# A nanobody against the flagellar assembly factor FliW

The binder covers a surface of FliW, from Eubacteriales, made up of several strands, short helical segments and the loops between them. It is a nanobody (VHH) of 125 residues, numbered sequentially along the chain rather than by an antibody scheme. All structures and outcomes here are computed predictions, and none has been measured.

Target sequence: MLLKTTQFGEIEYDQEAVIKFPNGIPGFDDENAFVLIPSGDIDFPFNTLQSEQTPDLAFVVTDPFLFVENYDFEISEYDIETLKLQSEEDLKNIIALSIVTIPDNVENTTINIVAPIIINTKDKIGKQVLLHEYDEVKYPIFTKKSEA

Starting binder sequence: QVQLVESGGGVVQTGDSLMLSCTVSGHISDFYIVGWFRQTPRKQREFVAAIDNVFLVKIYGNSVKGRFTVSRDNAKNMVYLRMNSLKPEDTAVYFCAVNDDLRLYSVSERAMNYWGQGTQVTVSS

Predicted starting complex, target first:
């Protein structure tokens, strides 16, 4: 199948590549199907979560564990059910992605560690969840290294 | 130790098709990205194609898009590169490579943890 994207043109994908978002993403409730496109650049581990439905809708995402020291969280019982996490073995199949905000000055780039997108990679189901353990919606990722 | 073995290279004519195979020791499902790269003597290694084993997305280099197809067979621990409409510019040593680190979810050659020995493809004018 061909995925139409404004940013990358057409990308070949299998139907099984589609990640379902039953509730959409907050603010985009009607966007229920996304594809994760891997980065071509290791120095900037920013991937693209691309809408299958809307070619010009995509989120830049990254792994929050790369930037947040001791990042840890629990997934609520409700979110476990929505994500179809049926056993402890299923927890090995999840990934967490933080939406990246890239302003005009890229050194001010932030990630949302309060509301990561959690994806069950086995069943291809995703949800943006709210973590009560954190309160920094705009977590800086480039300037924190200079504080050490 | 992970081993990757390419096969199917050879000498062909312009316009021909060829299929390369890569056998991966262990389970191919243990890797997140499986890709093909190529090397000519004068140039840096070039990305050709990759398949994502987690999300099943296929990515192609611009020079091969529309001519090459990457695929996999998890039961056989095999990855394939079908090359159609071959050109002299496709002459290279072709390598398969894998990434087993989800934090490096990338098709960059620097993200690849394990490499095969390569197989030569020569396309005559």

Each variant is made from the current lead, the best design so far, and compared with it. Edits always name binder residues.

## The two acidic stretches

The first variant combines L56Y in CDR2 with R110P in CDR3. The starting design cannot be placed reliably on FliW, so neither old residue has known partners. In this variant, predicted binding is about as strong as in the starting design, which remains the current lead. Y56 lies against target D14 and E16, and P110 against target I42, but these contacts bring no clear benefit.

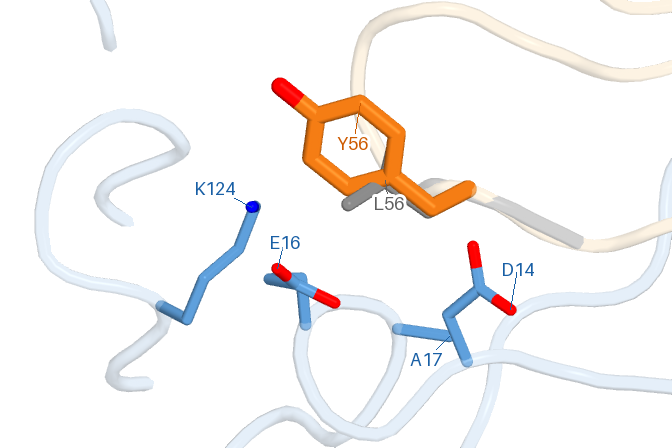
L56Y beside target D14, E16, A17 and K124, with the old side chain in gray, the new one in orange and target residues in blue. These views use one predicted model apiece and draw its polar contacts as dashes; some don't hold up in repeat predictions, and the text doesn't count them.

L56G and S108G put glycines in CDR2 and CDR3, again with no earlier contacts to compare. With these edits, affinity is expected to increase, and the variant becomes the current lead. G56 forms a backbone hydrogen bond with the backbone of target D14, and G108 grazes target S39. Glycine may let one or both loops bend closer to the surface, though the two edits cannot be separated.

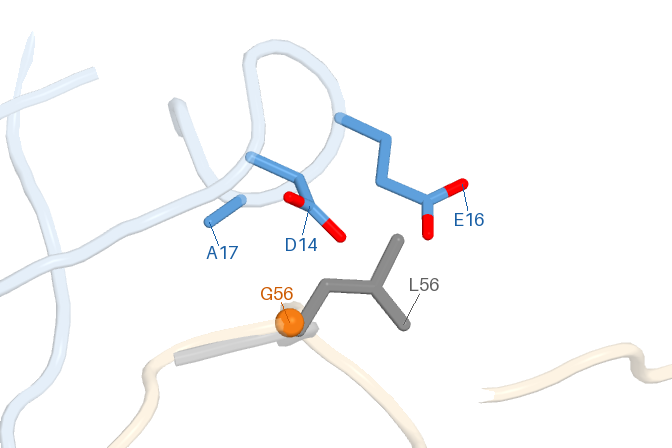
L56G beside target D14, E16 and A17.

## The nonpolar patch around target I19 and L36

F55T is paired with Y105F. Binder F55 sits among target A17, I19, L36, I95, I119, T121 and K124, with a backbone bond to A17. Binder Y105 rests on target L36, P38 and N47 and hydrogen bonds to the backbones of L36 and S39. The takeaway is that predicted binding deteriorates sharply. The variant has no dependable placement and is dropped. Threonine probably fills the patch poorly, and phenylalanine lacks the hydroxyl that bonds to target L36; either loss could be responsible.

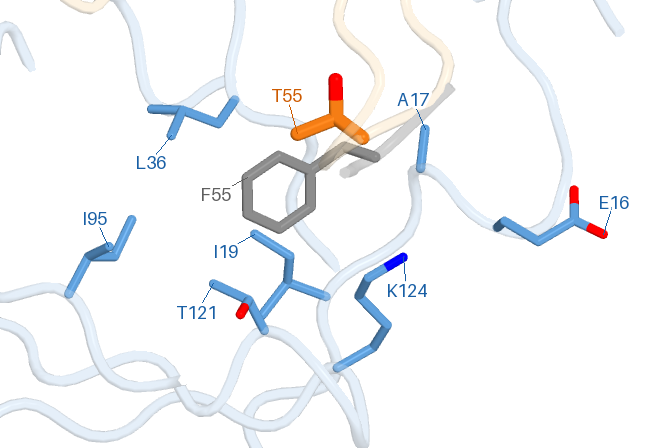
F55T among target A17, I19, L36, I95, T121 and K124.

F55P and G56R change the ring in that patch and the glycine bonded to target D14. Bearing these substitutions, the binder is predicted to bind far less strongly, and the current lead stands. No reliable complex emerges. Although arginine could complement the nearby acids, it may restrict the turn, while proline removes both the aromatic ring and a backbone hydrogen bond donor.

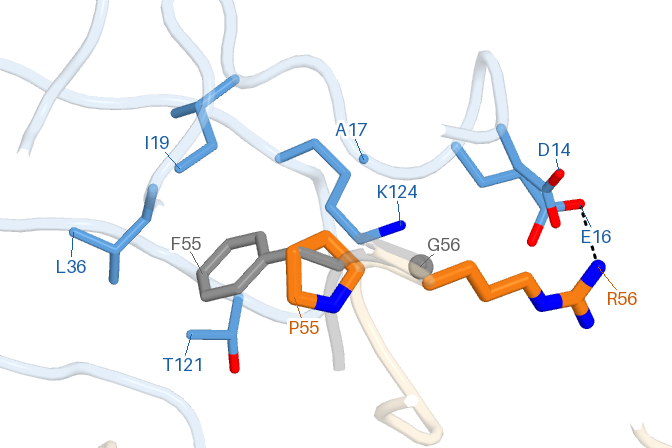
F55P and G56R near target D14, E16, A17, I19 and L36.

## The strand edge at target E12

V54I comes with K58R. Binder V54 touches target T121, and its backbone bonds to target K124. Binder K58 lies along target E12, pairs with its backbone and forms salt bridges to E12 and D14. When introduced into this binder, the edits have little effect on predicted binding, and they are not kept. I54 retains the contacts of valine, while R58 keeps all but the E12 salt bridge. Some packing elsewhere, on target E12, P38 and L66, is lost. Both edits preserve side-chain character, which may explain the similar result.

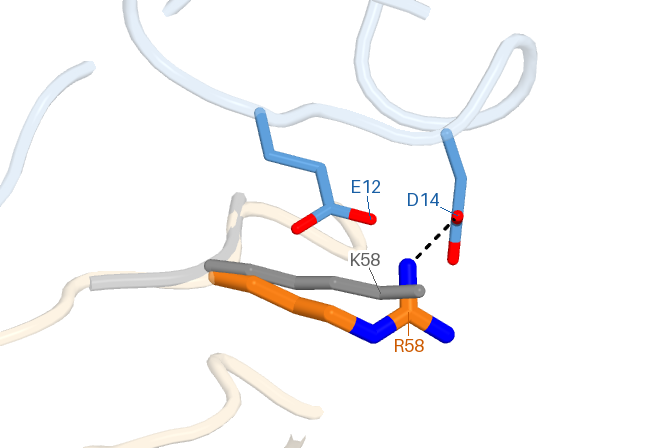
K58R beside target E12 and D14.

K58R appears again at target E12 and D14, now with L104I at a CDR3 position that has no consistent target partner. In this variant, the modelled bond with the target is much stronger than in the current lead, and both edits are carried forward. R58 holds the salt bridges to both acids, and I104 reaches target F44. Nearby, binder R103 gains a salt bridge to target D63, Y105 meets target I37, and S106 gains a hydrogen bond to target S39, although some packing around CDR2 disappears. The branching of isoleucine may reseat CDR3. That fits the earlier neutral result with K58R, but neither edit is tested alone.

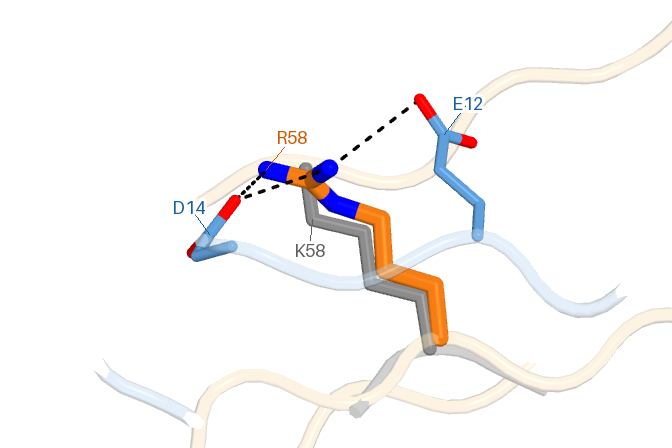
K58R with target E12 and D14.

## The loop from target P38 to P45 and its surroundings

R103K and R110K exchange CDR3 arginines for lysines. R103 pairs with target D63, while R110 lies against target D41 and hydrogen bonds with it. With these edits, affinity is expected to fall steeply, so the arginines stay. K103 only brushes D63, and K110 forms a salt bridge to target D43. Binder V107 gains contact with target G40, but I104 and Y105 lose some of theirs. Charge alone seems insufficient: the broad guanidinium group of arginine may help position the loop at one or both sites.

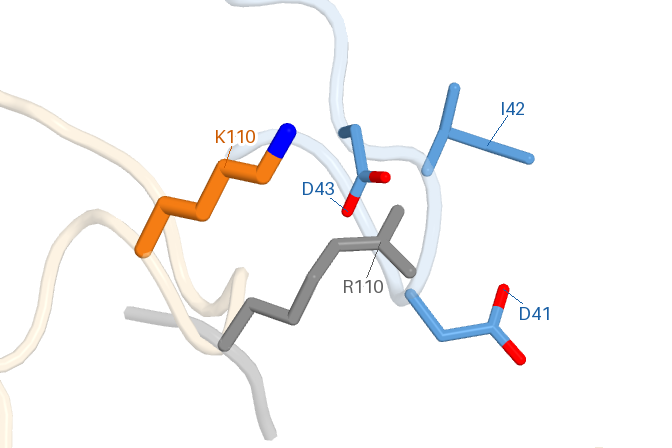
R110K beside target D41, I42 and D43.

Y105L accompanies R110K, which again replaces the arginine on target D41. In the current lead, Y105 covers target L36, I37 and P38 and hydrogen bonds with L36, S39 and N47. Here the takeaway is a large deterioration in predicted binding. The variant finds no settled position and is set aside. Leucine offers neither a flat ring nor a hydroxyl, a plausible cost, but R110K may contribute too.

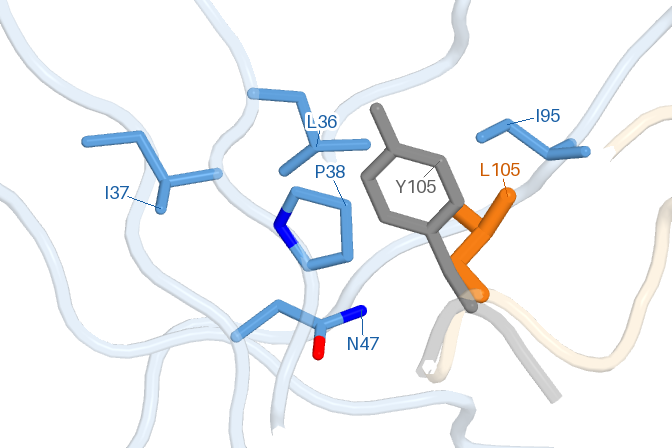
Y105L among target L36, I37, P38, N47 and I95.

V54I is next combined with G108S. The backbone of V54 bonds to target K124, and G108 skims target S39, G40 and D41. Bearing these edits, the binder is predicted to hold the target far more weakly, and neither is adopted. I54 keeps its bond and touches target T121, S108 makes only light contact, and R110 meets target I42. However, I104 leaves target F44, and Y105 loses hydrogen bonds to target S39 and N47. Since V54I appeared tolerated earlier, the likelier cause is a side chain at 108 disturbing CDR3.

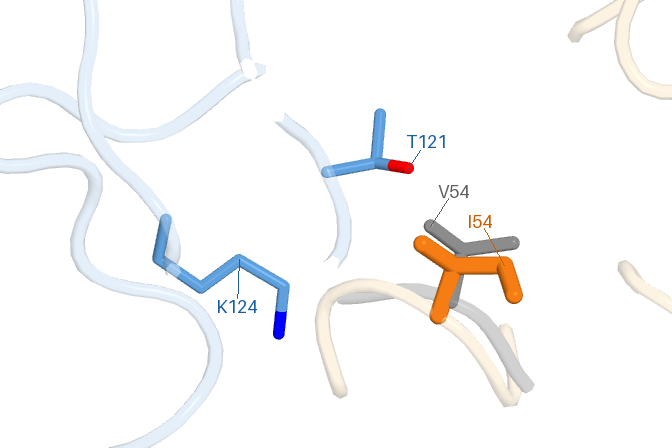
V54I beside target T121 and K124.

Y105W and S106L alter neighbors in CDR3. Y105 lies across target L36 to P38, and S106 touches and hydrogen bonds with target S39. Introduced together, they improve predicted binding, and this variant becomes the current lead. W105 spans target L36, P38 and I95, with its backbone still bonded to S39 and N47. L106 settles against target G40, D41 and P45. In CDR1, F31 gains target N93 and I95, and I33 gains target P38. The wider nonpolar contact may outweigh the loss of CDR2 backbone bonds to target D14, A17 and K124, though each edit's share is unknown. The hydroxyl at 105 is evidently dispensable in this setting.

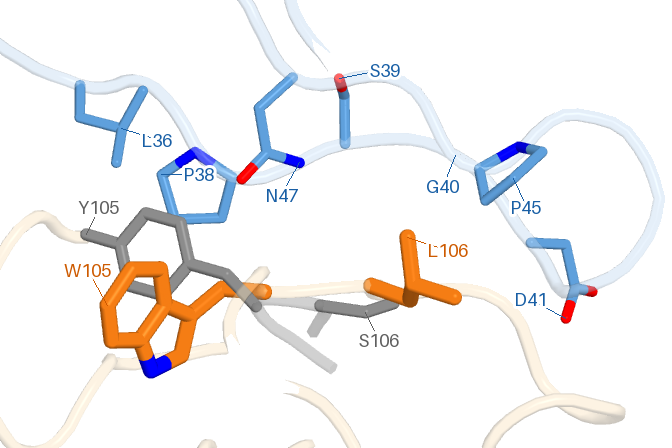
Y105W and S106L along target L36, P38, S39, G40, D41 and P45.

## The surface from target I11 to I95 and T121

F55L is paired with E109T. Binder F55 now contacts target A17, I19, T121 and K124, and the backbone of E109 bonds to target D41. In this variant, the computed bond with the target is far weaker than in the current lead, which is retained. No trustworthy arrangement is found. Leucine may be a poor substitute for the ring despite being nonpolar, or the branching of threonine may strain the CDR3 turn.

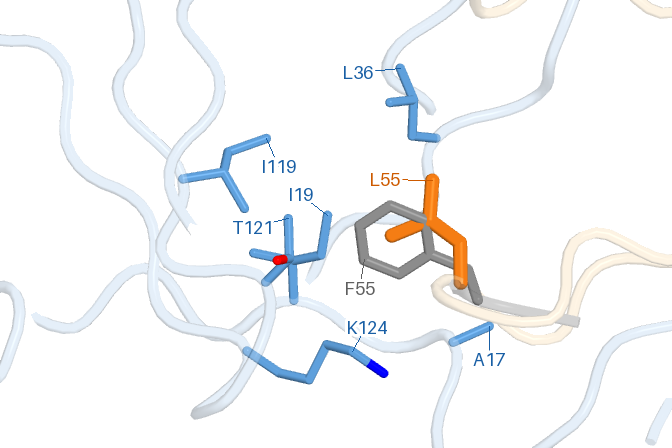
F55L among target A17, I19, L36, I119, T121 and K124.

F31D and R103Y affect residues that both touch target I95. F31 also meets target N93 and T121, and R103 hydrogen bonds to the backbone of target I94. With this pair, affinity is expected to drop greatly, and the edits are discarded. The complex is too uncertain to assign contacts. Aspartate would put a charge against a partly nonpolar surface, and tyrosine may not reproduce the arginine's hydrogen bond.

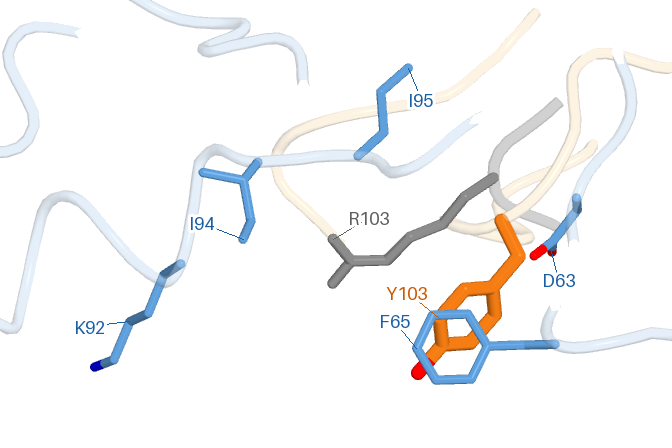
R103Y near target D63, F65, K92, I94 and I95.

I33N and I59F replace isoleucines that rest on target P38, with I59 also touching target I11. The predicted takeaway is that binding deteriorates severely. The variant lacks a clear docking position and is not kept. Asparagine may be too polar for the proline ring, and phenylalanine too bulky for the space beside it.

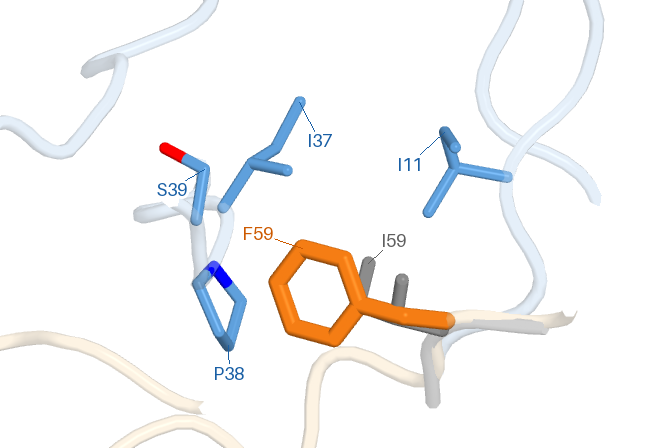
I59F, laid onto the earlier design's pose, near target I11, I37, P38 and S39.

F31H and F55D change the ring on target N93, I95 and T121 and the ring in the patch around target I19. Bearing both substitutions, the binder is modelled as binding much less strongly, so the phenylalanines stay. H31 has no lasting partner. D55 touches target A17, bonds with the backbone of D14 and forms a salt bridge to K124, but no longer meets I19 or T121. Binder K65 and R72 gain polar contacts, while V54, Y60 and W105 lose contacts. The new charge pairs apparently cannot make up for the lost nonpolar packing.

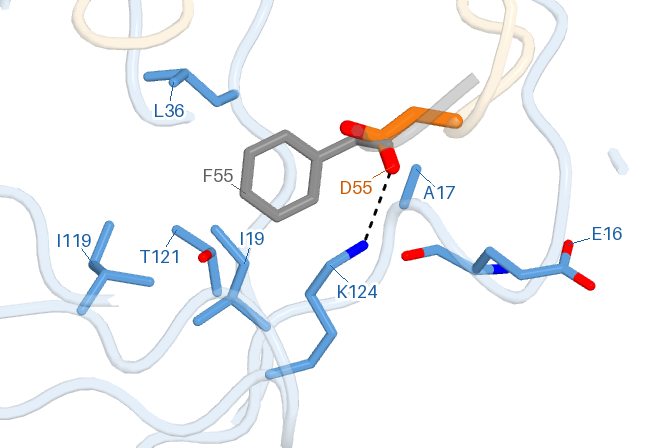
F55D among target A17, I19, L36, T121 and K124.

## Target P38 and the turn at G40 to D43

V57I and G108A each add a single carbon. V57 sits against target P38, and G108 bonds backbone to backbone with target G40. When introduced into this binder, they greatly impair predicted binding and are left behind. The variant cannot be positioned with confidence. Alanine may hinder a turn that suits glycine, consistent with the G108S variant, although isoleucine could also crowd P38.

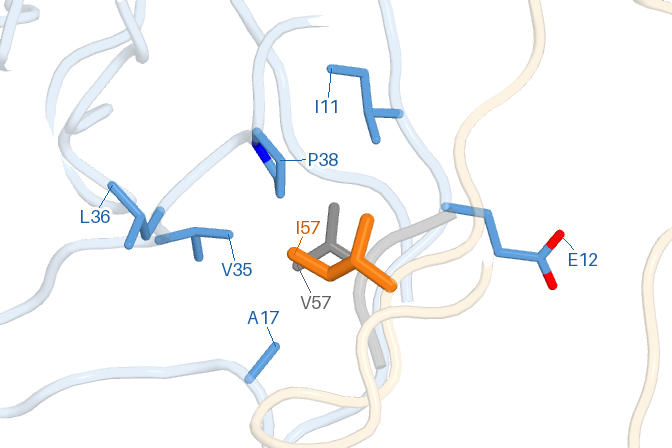
V57I near target I11, E12, A17, V35, L36 and P38.

R110K now comes with A111L. R110 forms salt bridges to target D41 and D43 and leans on I42, and the backbones of both binder residues bond to D41. In this variant, predicted binding is far weaker than in the current lead, which stays unchanged. There is no reliable structure to inspect. Lysine may span the acids less well than arginine, and leucine may push the binder's backbone away from D41.

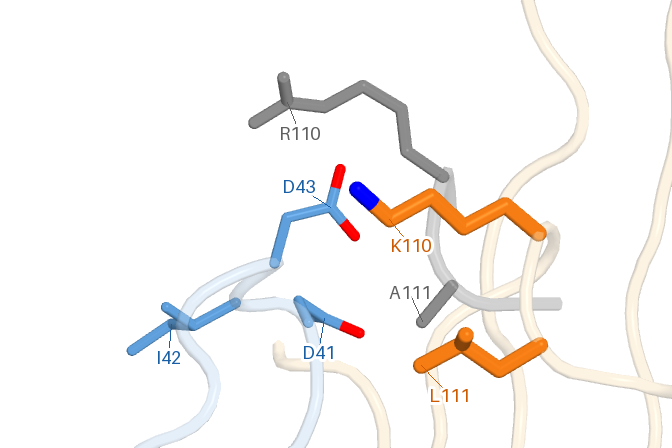
R110K and A111L beside target D41, I42 and D43.

D52V and G108K replace an aspartate that grazes target P38 and the glycine bonded to target G40. With these edits, affinity is expected to decrease sharply, and they are not carried forward. No convincing placement results. Lysine might suit the acidic loop in charge, but it probably conflicts with the close backbone pairing. Losing D52 could also reshape CDR2.

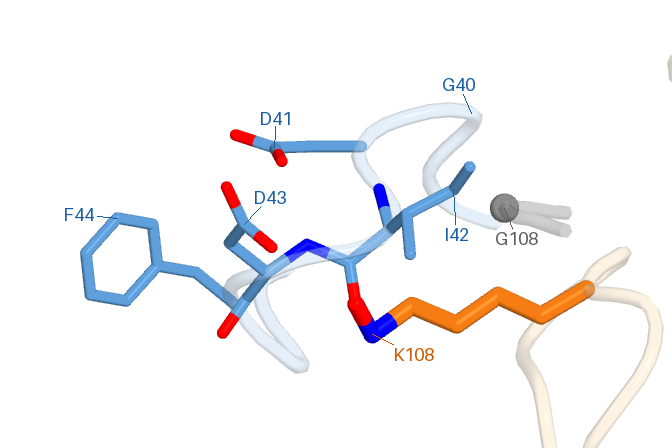
G108K beside target G40, D41, I42, D43 and F44.

## The whole interface

The best design carries L56G, K58R, L104I, Y105W, S106L and S108G. It is predicted to bind far better than the starting design, and its interface is modelled with confidence.

Final binder sequence: QVQLVESGGGVVQTGDSLMLSCTVSGHISDFYIVGWFRQTPRKQREFVAAIDNVFGVRIYGNSVKGRFTVSRDNAKNMVYLRMNSLKPEDTAVYFCAVNDDLRIWLVGERAMNYWGQGTQVTVSS

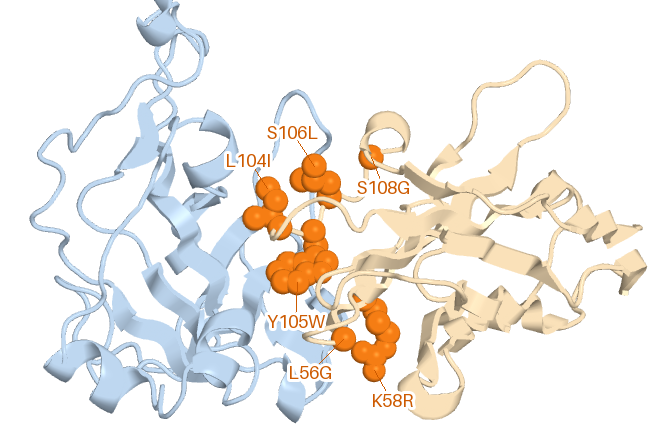
The final complex, with the target in pale blue, the binder in pale orange and side chains that differ from the start as orange spheres.

The predictions favor a binder with nonpolar packing at the center and positive charges against the flanking acids. Because edits come in pairs, preferences at single positions remain inferences. Aromatic rings suit binder positions 31, 55 and 105, which together cover target I19, L36, P38, I95 and T121. Aliphatic I33, V57 and I59 surround target P38, while I104 and L106 meet target P45. Binder position 58 takes arginine or lysine against target E12 and D14, and arginine is favored at 103 near target I94 and at 110 against target D41 and D43.

Backbone fit also appears important, since binder residues 105 to 111 follow target S39 to D41 through main-chain hydrogen bonds. The predictions favor glycine at 108 and, less certainly, at 56. They argue against adding a side chain at 108, replacing the aromatic rings with smaller or charged groups, and assuming that lysine can stand in for the CDR3 arginines.